# Editing a minibinder against a class II aldolase/adducin domain protein

The target is a class II aldolase/adducin N-terminal domain-containing protein from Thermodesulfobacteriota.

Target sequence: MKFPRSTVAEFARKAGEEGLMVGSEGNISVKVKDRIYITPSGVFKKELESQDIVVLDLEGNIIDGRNPSSEFRMHLAVYKTREDVSAIIHAHPPYTLALDLTGEDFNKNYLAEIPLILGKVSRVPYREPGTEDLAKEVAEASQEADVLVLERHGAVTLGKNLSQALNLMLVLEKVSKVILLAKSCKAL

Starting binder: MSKKEEKKIKKILSDVLDVVYLLVDRVDPKSQKILKKIEKLAKKYKKKKGADKELAKIILSYVIALQANDKKKEYAEEIDEIKKLVEELIKF

Co-folded model of the target and the binder:
Amino acid sequence: MKFPRSTVAEFARKAGEEGLMVGSEGNISVKVKDRIYITPSGVFKKELESQDIVVLDLEGNIIDGRNPSSEFRMHLAVYKTREDVSAIIHAHPPYTLALDLTGEDFNKNYLAEIPLILGKVSRVPYREPGTEDLAKEVAEASQEADVLVLERHGAVTLGKNLSQALNLMLVLEKVSKVILLAKSCKAL
Amino acid sequence: MSKKEEKKIKKILSDVLDVVYLLVDRVDPKSQKILKKIEKLAKKYKKKKGADKELAKIILSYVIALQANDKKKEYAEEIDEIKKLVEELIKF
Repeated sequence: MKFPRSTVAEFARKAGEEGLMVGSEGNISVKVKDRIYITPSGVFKKELESQDIVVLDLEGNIIDGRNPSSEFRMHLAVYKTREDVSAIIHAHPPYTLALDLTGEDFNKNYLAEIPLILGKVSRVPYREPGTEDLAKEVAEASQEADVLVLERHGAVTLGKNLSQALNLMLVLEKVSKVILLAKSCKAL
Repeated sequence: MSKKEEKKIKKILSDVLDVVYLLVDRVDPKSQKILKKIEKLAKKYKKKKGADKELAKIILSYVIALQANDKKKEYAEEIDEIKKLVEELIKF
């Protein structure tokens, strides 16, 4: 990856355009060797440019840029836990959140994409956003799954690259929407 | 000296820094020292309002020194990328 910050900005704009990240919510990062390239706090995802992206070391110190995402701690914790992960997307997909509020089990095989694409979906108990407590819970859940639903908060998807992480997020949101629509018709 | 022009300059400087970060831990100590100087100057330029052709020329001089120090051409593609980016800065 020659230009990590341009790539992160591009995918943040894509996630914003897909309705996964409204306004300034959500955060995206990549890890290239011992550097993490992460979206800033307080900037609209549809408007991100490469110069807005923050560069951190693995300890969370800023190498370049300002005001990394307030949720950078969980990105760091996942990268420390999963050496095979080089991309993380955290978004607030509305249908996924709505399905979470119903108490539904995301691992039920309602659709072929669930076992085939998502695999195991781990549910993370509510912890306050931006805290070490949330980071610890997300890192622990990441050991068993690439798709994490954060109760009453959002979702986290993991990949070797942002295309994989985004695909997981989009499929998660699509299956959540289908299940909710089916429930609205009392077919489930 | 428009906001559009400033955004373009900052994007170029961020791209320079990204290539510097790809190289800085892979090269010999002399090249590493040159890359750290390029990093420092690129960060200084990013903080400026508008174009600074003289600072861009100084950065280019360090890129040329880096290129000359890479005698085996191990990093020629990356160094050429930095050079092209800094040459764009000079046109502003």

All structures and changes in binding here are computed, not measured.

## Helix 1 and its neighbours

Candidate 1 makes K7→R and R26→E in binder helix 1. K7 grazes target Q51, and R26 lies against the similarly charged target K33. Is this variant predicted to bind more strongly or weakly than the reference, here the starting design?

Result: More strongly, and it becomes the reference. R7 forms salt bridges with target E49 and D52, and E26 with target K33. Better charge matching probably helps, though neither edit is tested alone.

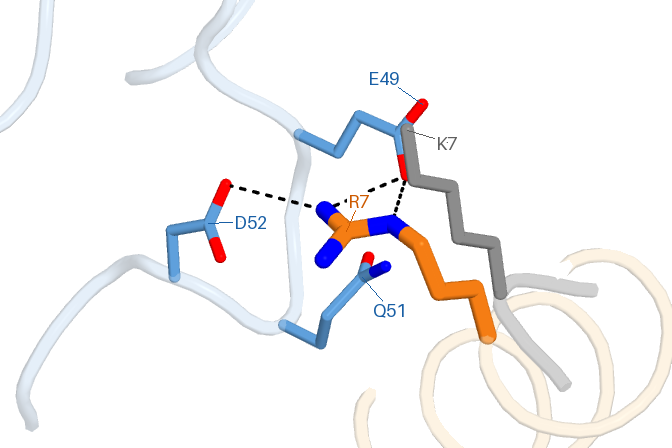
K7→R beside target E49, Q51 and D52, with the old side chain gray, the new one orange and target residues blue. In every panel, a dashed line is a polar contact in that particular model; only those that persist from model to model count as bonds in the text.

Candidate 2 combines K46→Y in helix 2 with E81→Q in helix 4. K46 pairs with target D64 near target R5; E81 pairs with target K2 and touches target F3. Do the edits improve predicted recognition?

Result: No, it worsens greatly. Y46 hydrogen-bonds to the backbone of target Q51, while Q81 scarcely reaches its old partners. Losing both salt bridges is a plausible cause.

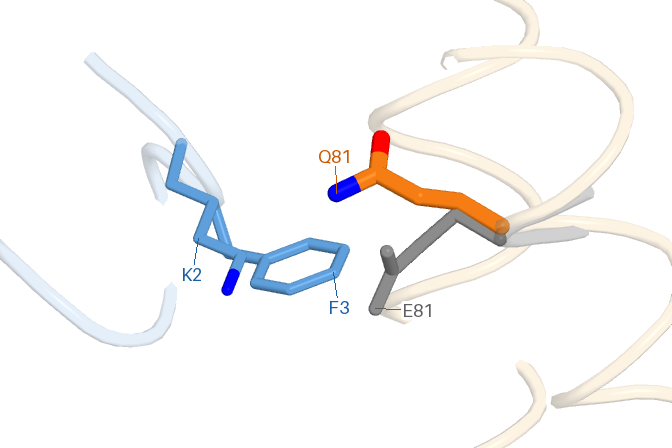
E81→Q beside target K2 and F3.

Candidate 3 makes K43→W in helix 2. The lysine hydrogen-bonds to the backbone of target I63 and rests on target D64. Is this a predicted gain-of-affinity edit?

Result: No, modelled affinity falls sharply. W43 still touches D64 but loses the hydrogen bond, and binder S14 and D18 lose contacts too. The bulky ring may shift how the binder sits.

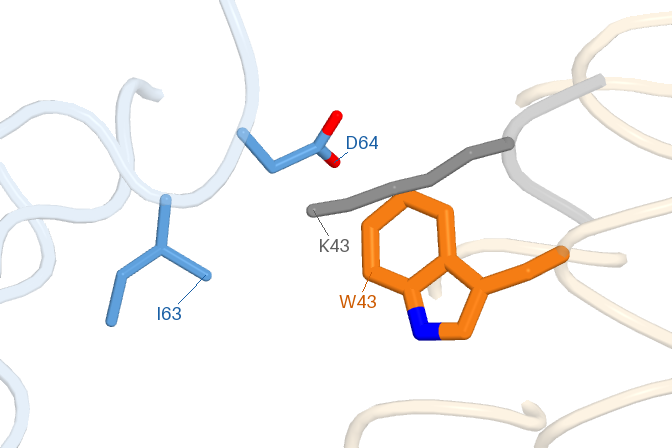
K43→W beside target I63 and D64.

Candidate 4 pairs Y21→W with E81→Q, which removes the charge facing target K2. Y21, in helix 1, lies against target R35, V55 and I63, with a backbone hydrogen bond to R35. True or false: these edits are expected to cost binding.

Result: True, much is lost. W21 keeps that packing and reaches target D64, but lacks the hydrogen bond. Q81 keeps only target F3. Either edit could be responsible.

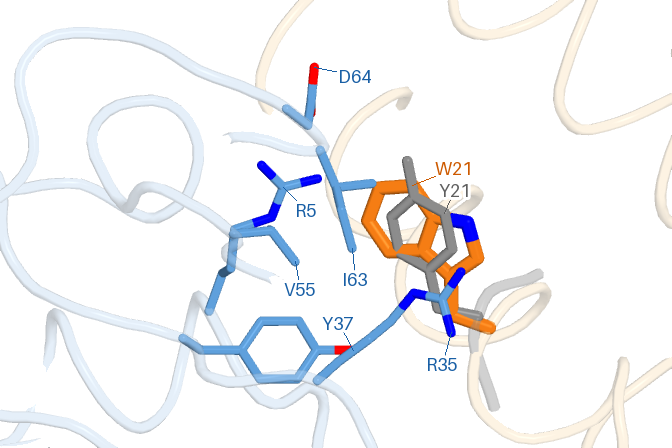
Y21→W among target R35, V55, I63 and D64.

Candidate 5 makes K11→T and Y21→N in helix 1. K11 skims target S6, S50 and Q51, while Y21 covers target V55 and I63. True or false: predicted binding weakens.

Result: True. T11 hydrogen-bonds to the backbone of target Q51, and N21 to target K33, R35 and Y37. These polar contacts may not repay the loss of the ring's hydrophobic packing.

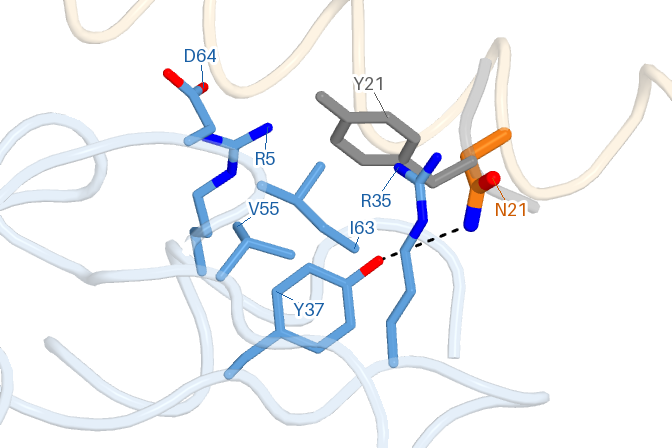
Y21→N among target R35, Y37, V55 and I63.

Candidate 6 makes S14→V in helix 1, where serine touches target Q51 and has a backbone hydrogen bond with target R5. Should it be considered a predicted downgrade?

Result: No, an upgrade, and V14 joins R7 and E26 in the reference. Valine nestles against target R5, S50 and Q51. Filling this space with a small branched group apparently outweighs the lost hydrogen bond.

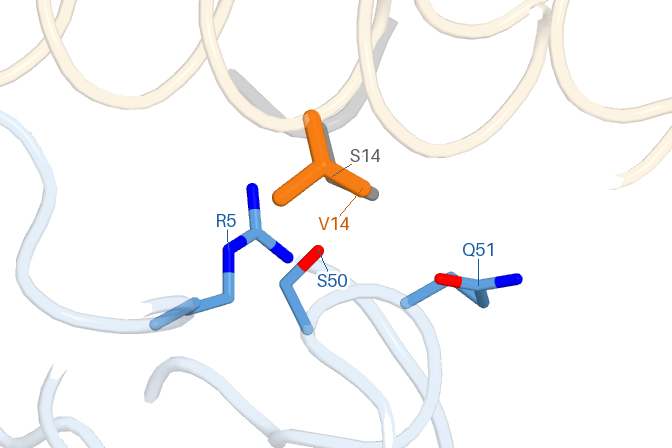
S14→V beside target R5, S50 and Q51.

## Around target R5 and R35

Candidate 7 makes V24→I in helix 1 and D80→N in helix 4. V24 only brushes target R35, and D80 has no lasting target contact. Is predicted binding stronger or weaker?

Result: Neither, it is about on par, and the edits are not kept. Both new residues remain peripheral, which probably explains the tolerance.

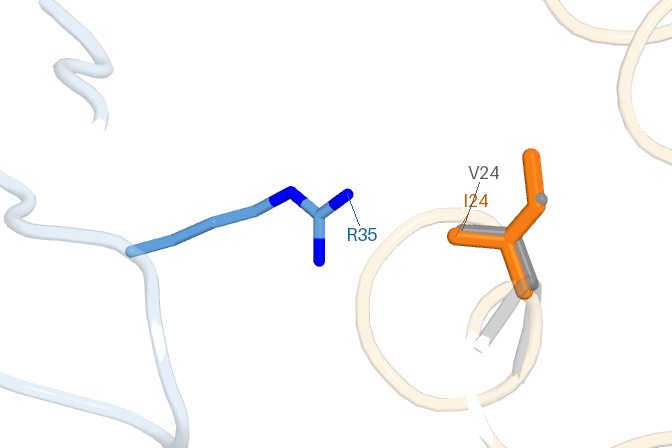
V24→I beside target R35.

Candidate 8 combines D15→M and Y21→D in helix 1. D15 touches target F3 and hydrogen-bonds to target S6; Y21 spans target R35, V55 and I63. Does modelled recognition improve?

Result: No, it becomes much worse. M15 keeps only F3. D21 forms salt bridges with target R5 and R35 but leaves V55 and I63. The new charge pairs seem unable to offset what the edits remove.

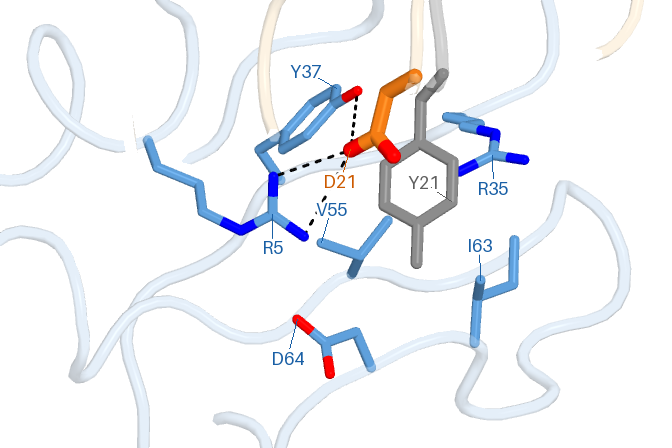
Y21→D among target R5, R35, V55 and I63.

Candidate 9 makes L17→Q in helix 1, where leucine only grazes target R5 and D64. Is a gain in affinity predicted?

Result: No, a reduction. Q17 is similarly distant, but binder Y21 loses its hydrogen bond to target R35 and its contact with target I63, and binder D25 loses its salt bridge to R35. Leucine may help position the helix.

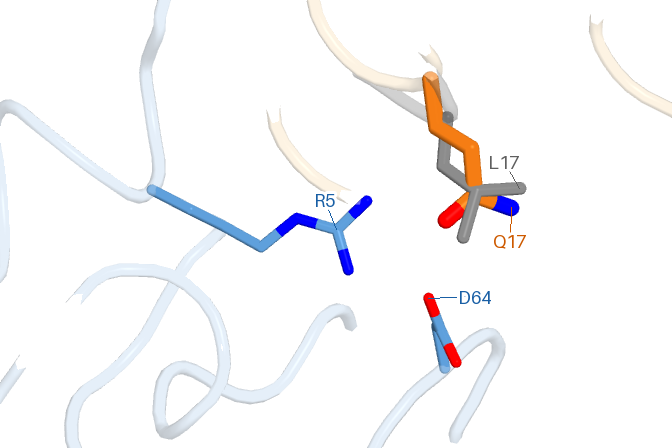
L17→Q near target R5 and D64.

Candidate 10 makes D15→E, lengthening the acid that meets target F3 and S6. True or false: this costs some predicted binding.

Result: False; it is retained at about the same level, and the reference stands. E15 keeps F3 without the S6 hydrogen bond, suggesting that this bond is dispensable.

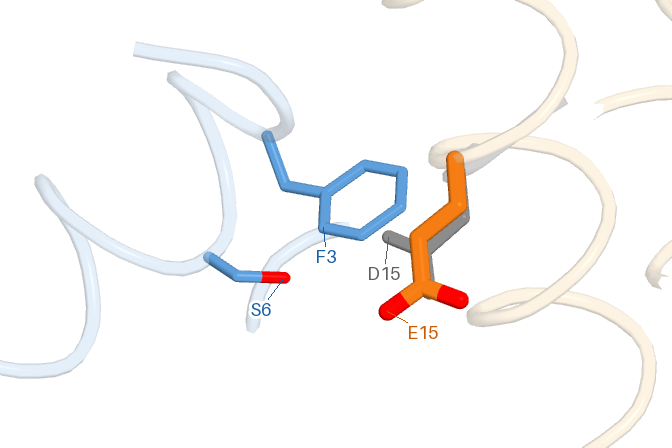
D15→E beside target F3 and S6.

Candidate 11 combines Y21→N and E81→V, replacing the ring on target V55 and I63 and the acid paired with target K2. True or false: the modelled binder becomes weaker.

Result: True, far weaker. N21 hydrogen-bonds to target R35 and Y37, and V81 touches only target F3. The lost ring packing and salt bridge may both contribute.

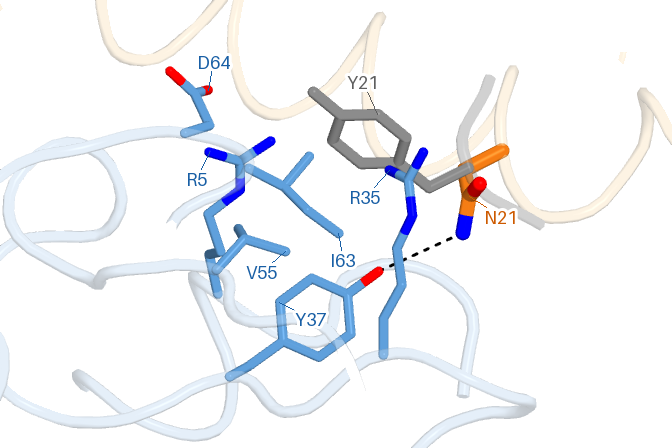
Y21→N beside target R35, Y37, V55 and I63.

Candidate 12 makes L17→F, enlarging the leucine that skims target R5 and D64. Does the prediction count this as a downgrade?

Result: Yes, a large one. F17 still hardly meets the target, while binder Y21 and D25 lose the same contacts as with glutamine. Since polar and aromatic replacements both suffer, leucine's shape probably matters along with its hydrophobicity.

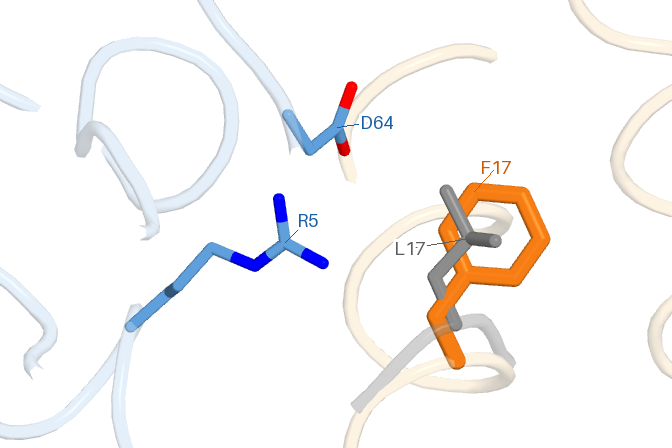
L17→F near target R5 and D64.

## Binder helices 2 and 3

Candidate 13 makes K43→N, shortening the side chain that reaches target I63 and D64. Is it expected to bind more strongly or weakly than the reference?

Result: More weakly. N43 just brushes D64 and, like tryptophan, misses the I63 backbone. Lysine's long, flexible reach seems suited to that hydrogen bond.

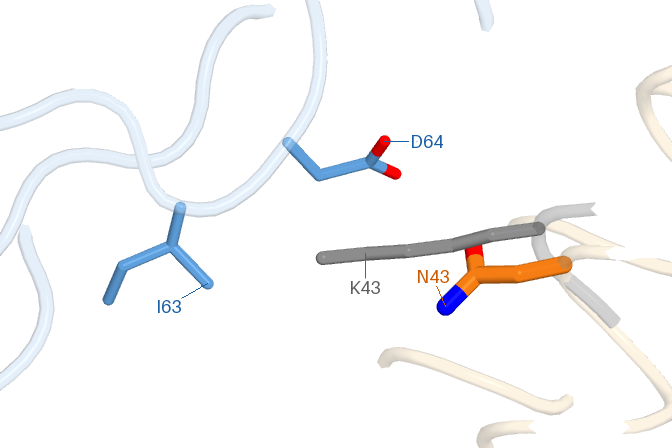
K43→N beside target I63 and D64.

Candidate 14 makes K57→L in helix 3, at a position with no stable target contact. Does it confer better predicted recognition?

Result: No, recognition worsens greatly. L57 also stays clear of the target, yet binder Y21 and D25 lose contacts around target R35 and I63. The edited residue's own contacts do not explain this.

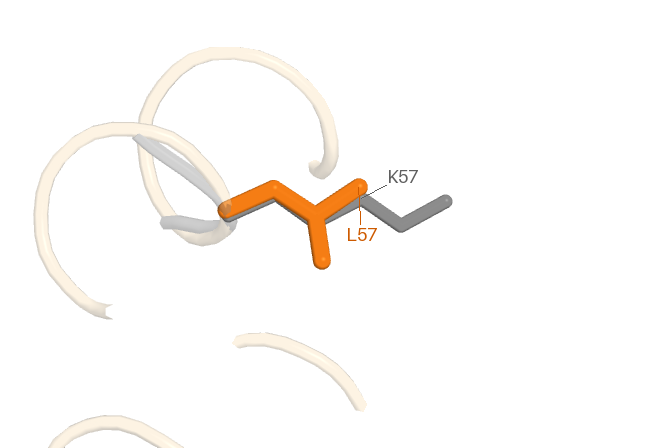
K57→L, with the old binder overlaid on the new pose and no target residue near enough to draw.

## Along the target's N-terminus

Candidate 15 pairs L22→Y in helix 1 with K43→G. L22 touches target K2 and has a backbone hydrogen bond with target K33; K43 meets target I63 and D64. Is this a gain in computed affinity?

Result: No, it drops. Y22 keeps those contacts and adds target M1, while G43 loses hold of the target. That fits the other K43 replacements, but tyrosine's own effect is unresolved.

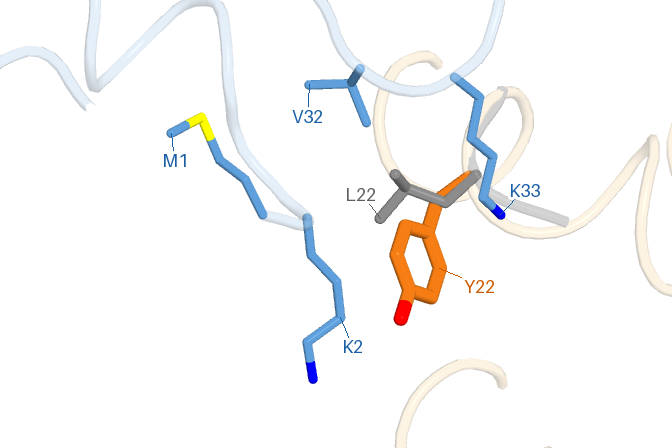
L22→Y among target M1, K2, V32 and K33.

Candidate 16 makes V19→Y in helix 1, where valine rests on target F3. True or false: the edit is predicted to cost binding.

Result: True. Y19 touches target K2 and F3, but binder L22 loses K2, and binder E81 loses its K2 salt bridge and F3 contact. The larger ring probably crowds out its neighbours.

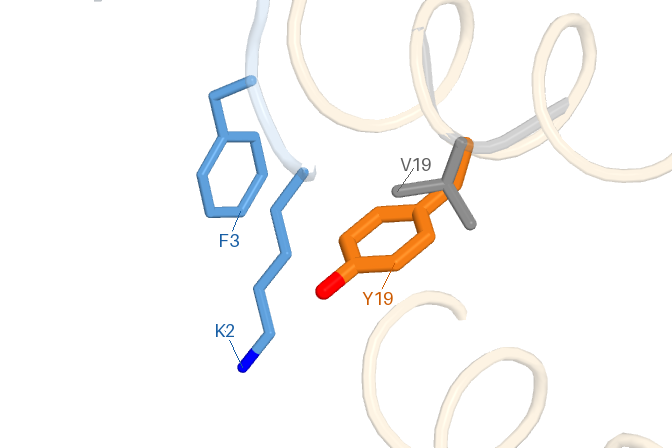
V19→Y beside target K2 and F3.

Candidate 17 combines D15→E and L17→F. D15 meets target F3 and S6, and L17 grazes target R5 and D64. True or false: together they weaken predicted binding.

Result: True, greatly. E15 keeps both partners and F17 makes no lasting target contact, while binder Y21 and D25 again lose contacts. Given the separate tests of each edit, L17→F is the likely cause.

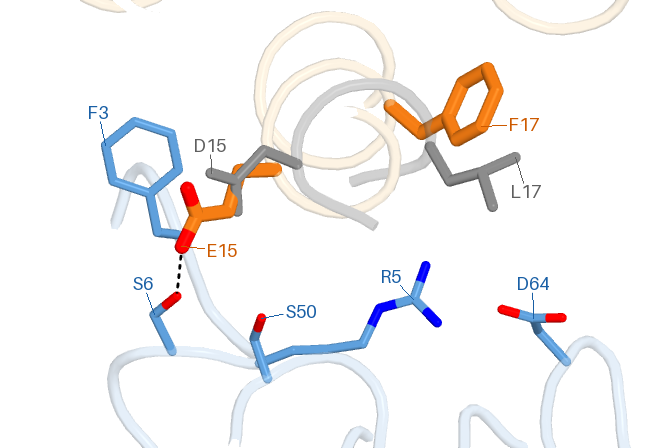
D15→E and L17→F with target F3, R5, S6, S50 and D64.

## The whole interface

The best design is candidate 6, carrying K7→R, S14→V and R26→E. It is predicted to bind far better than the start, with a confidently modelled interface.

Final binder: MSKKEERKIKKILVDVLDVVYLLVDEVDPKSQKILKKIEKLAKKYKKKKGADKELAKIILSYVIALQANDKKKEYAEEIDEIKKLVEELIKF

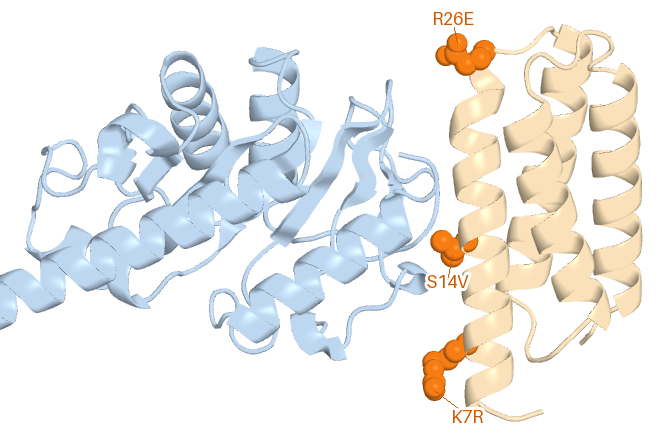
The final complex, with the target pale blue, the binder pale orange and side chains that differ from the start as orange spheres.

The predictions favor a binder whose helix 1 combines close packing with matched charges. Compact V14 fits against target R5, S50 and Q51, V19 against target F3, and Y21 across target R35, V55 and I63. Binder R7 pairs with target E49, while binder acids D18, D25 and E26 meet target R5, R35 and K33, respectively. From the other helices, binder K43 reaches the backbone of target I63, binder K46 pairs with target D64, and binder E77 and E81 pair with target K2. Either acid suits binder position 15.

The predictions disfavor replacing binder K43, putting a large ring at 19, or assuming that binder L17 and K57 are free to change because they make little or no target contact. They also support keeping binder Y21, K46 and E81, although those are changed only in combination with other edits.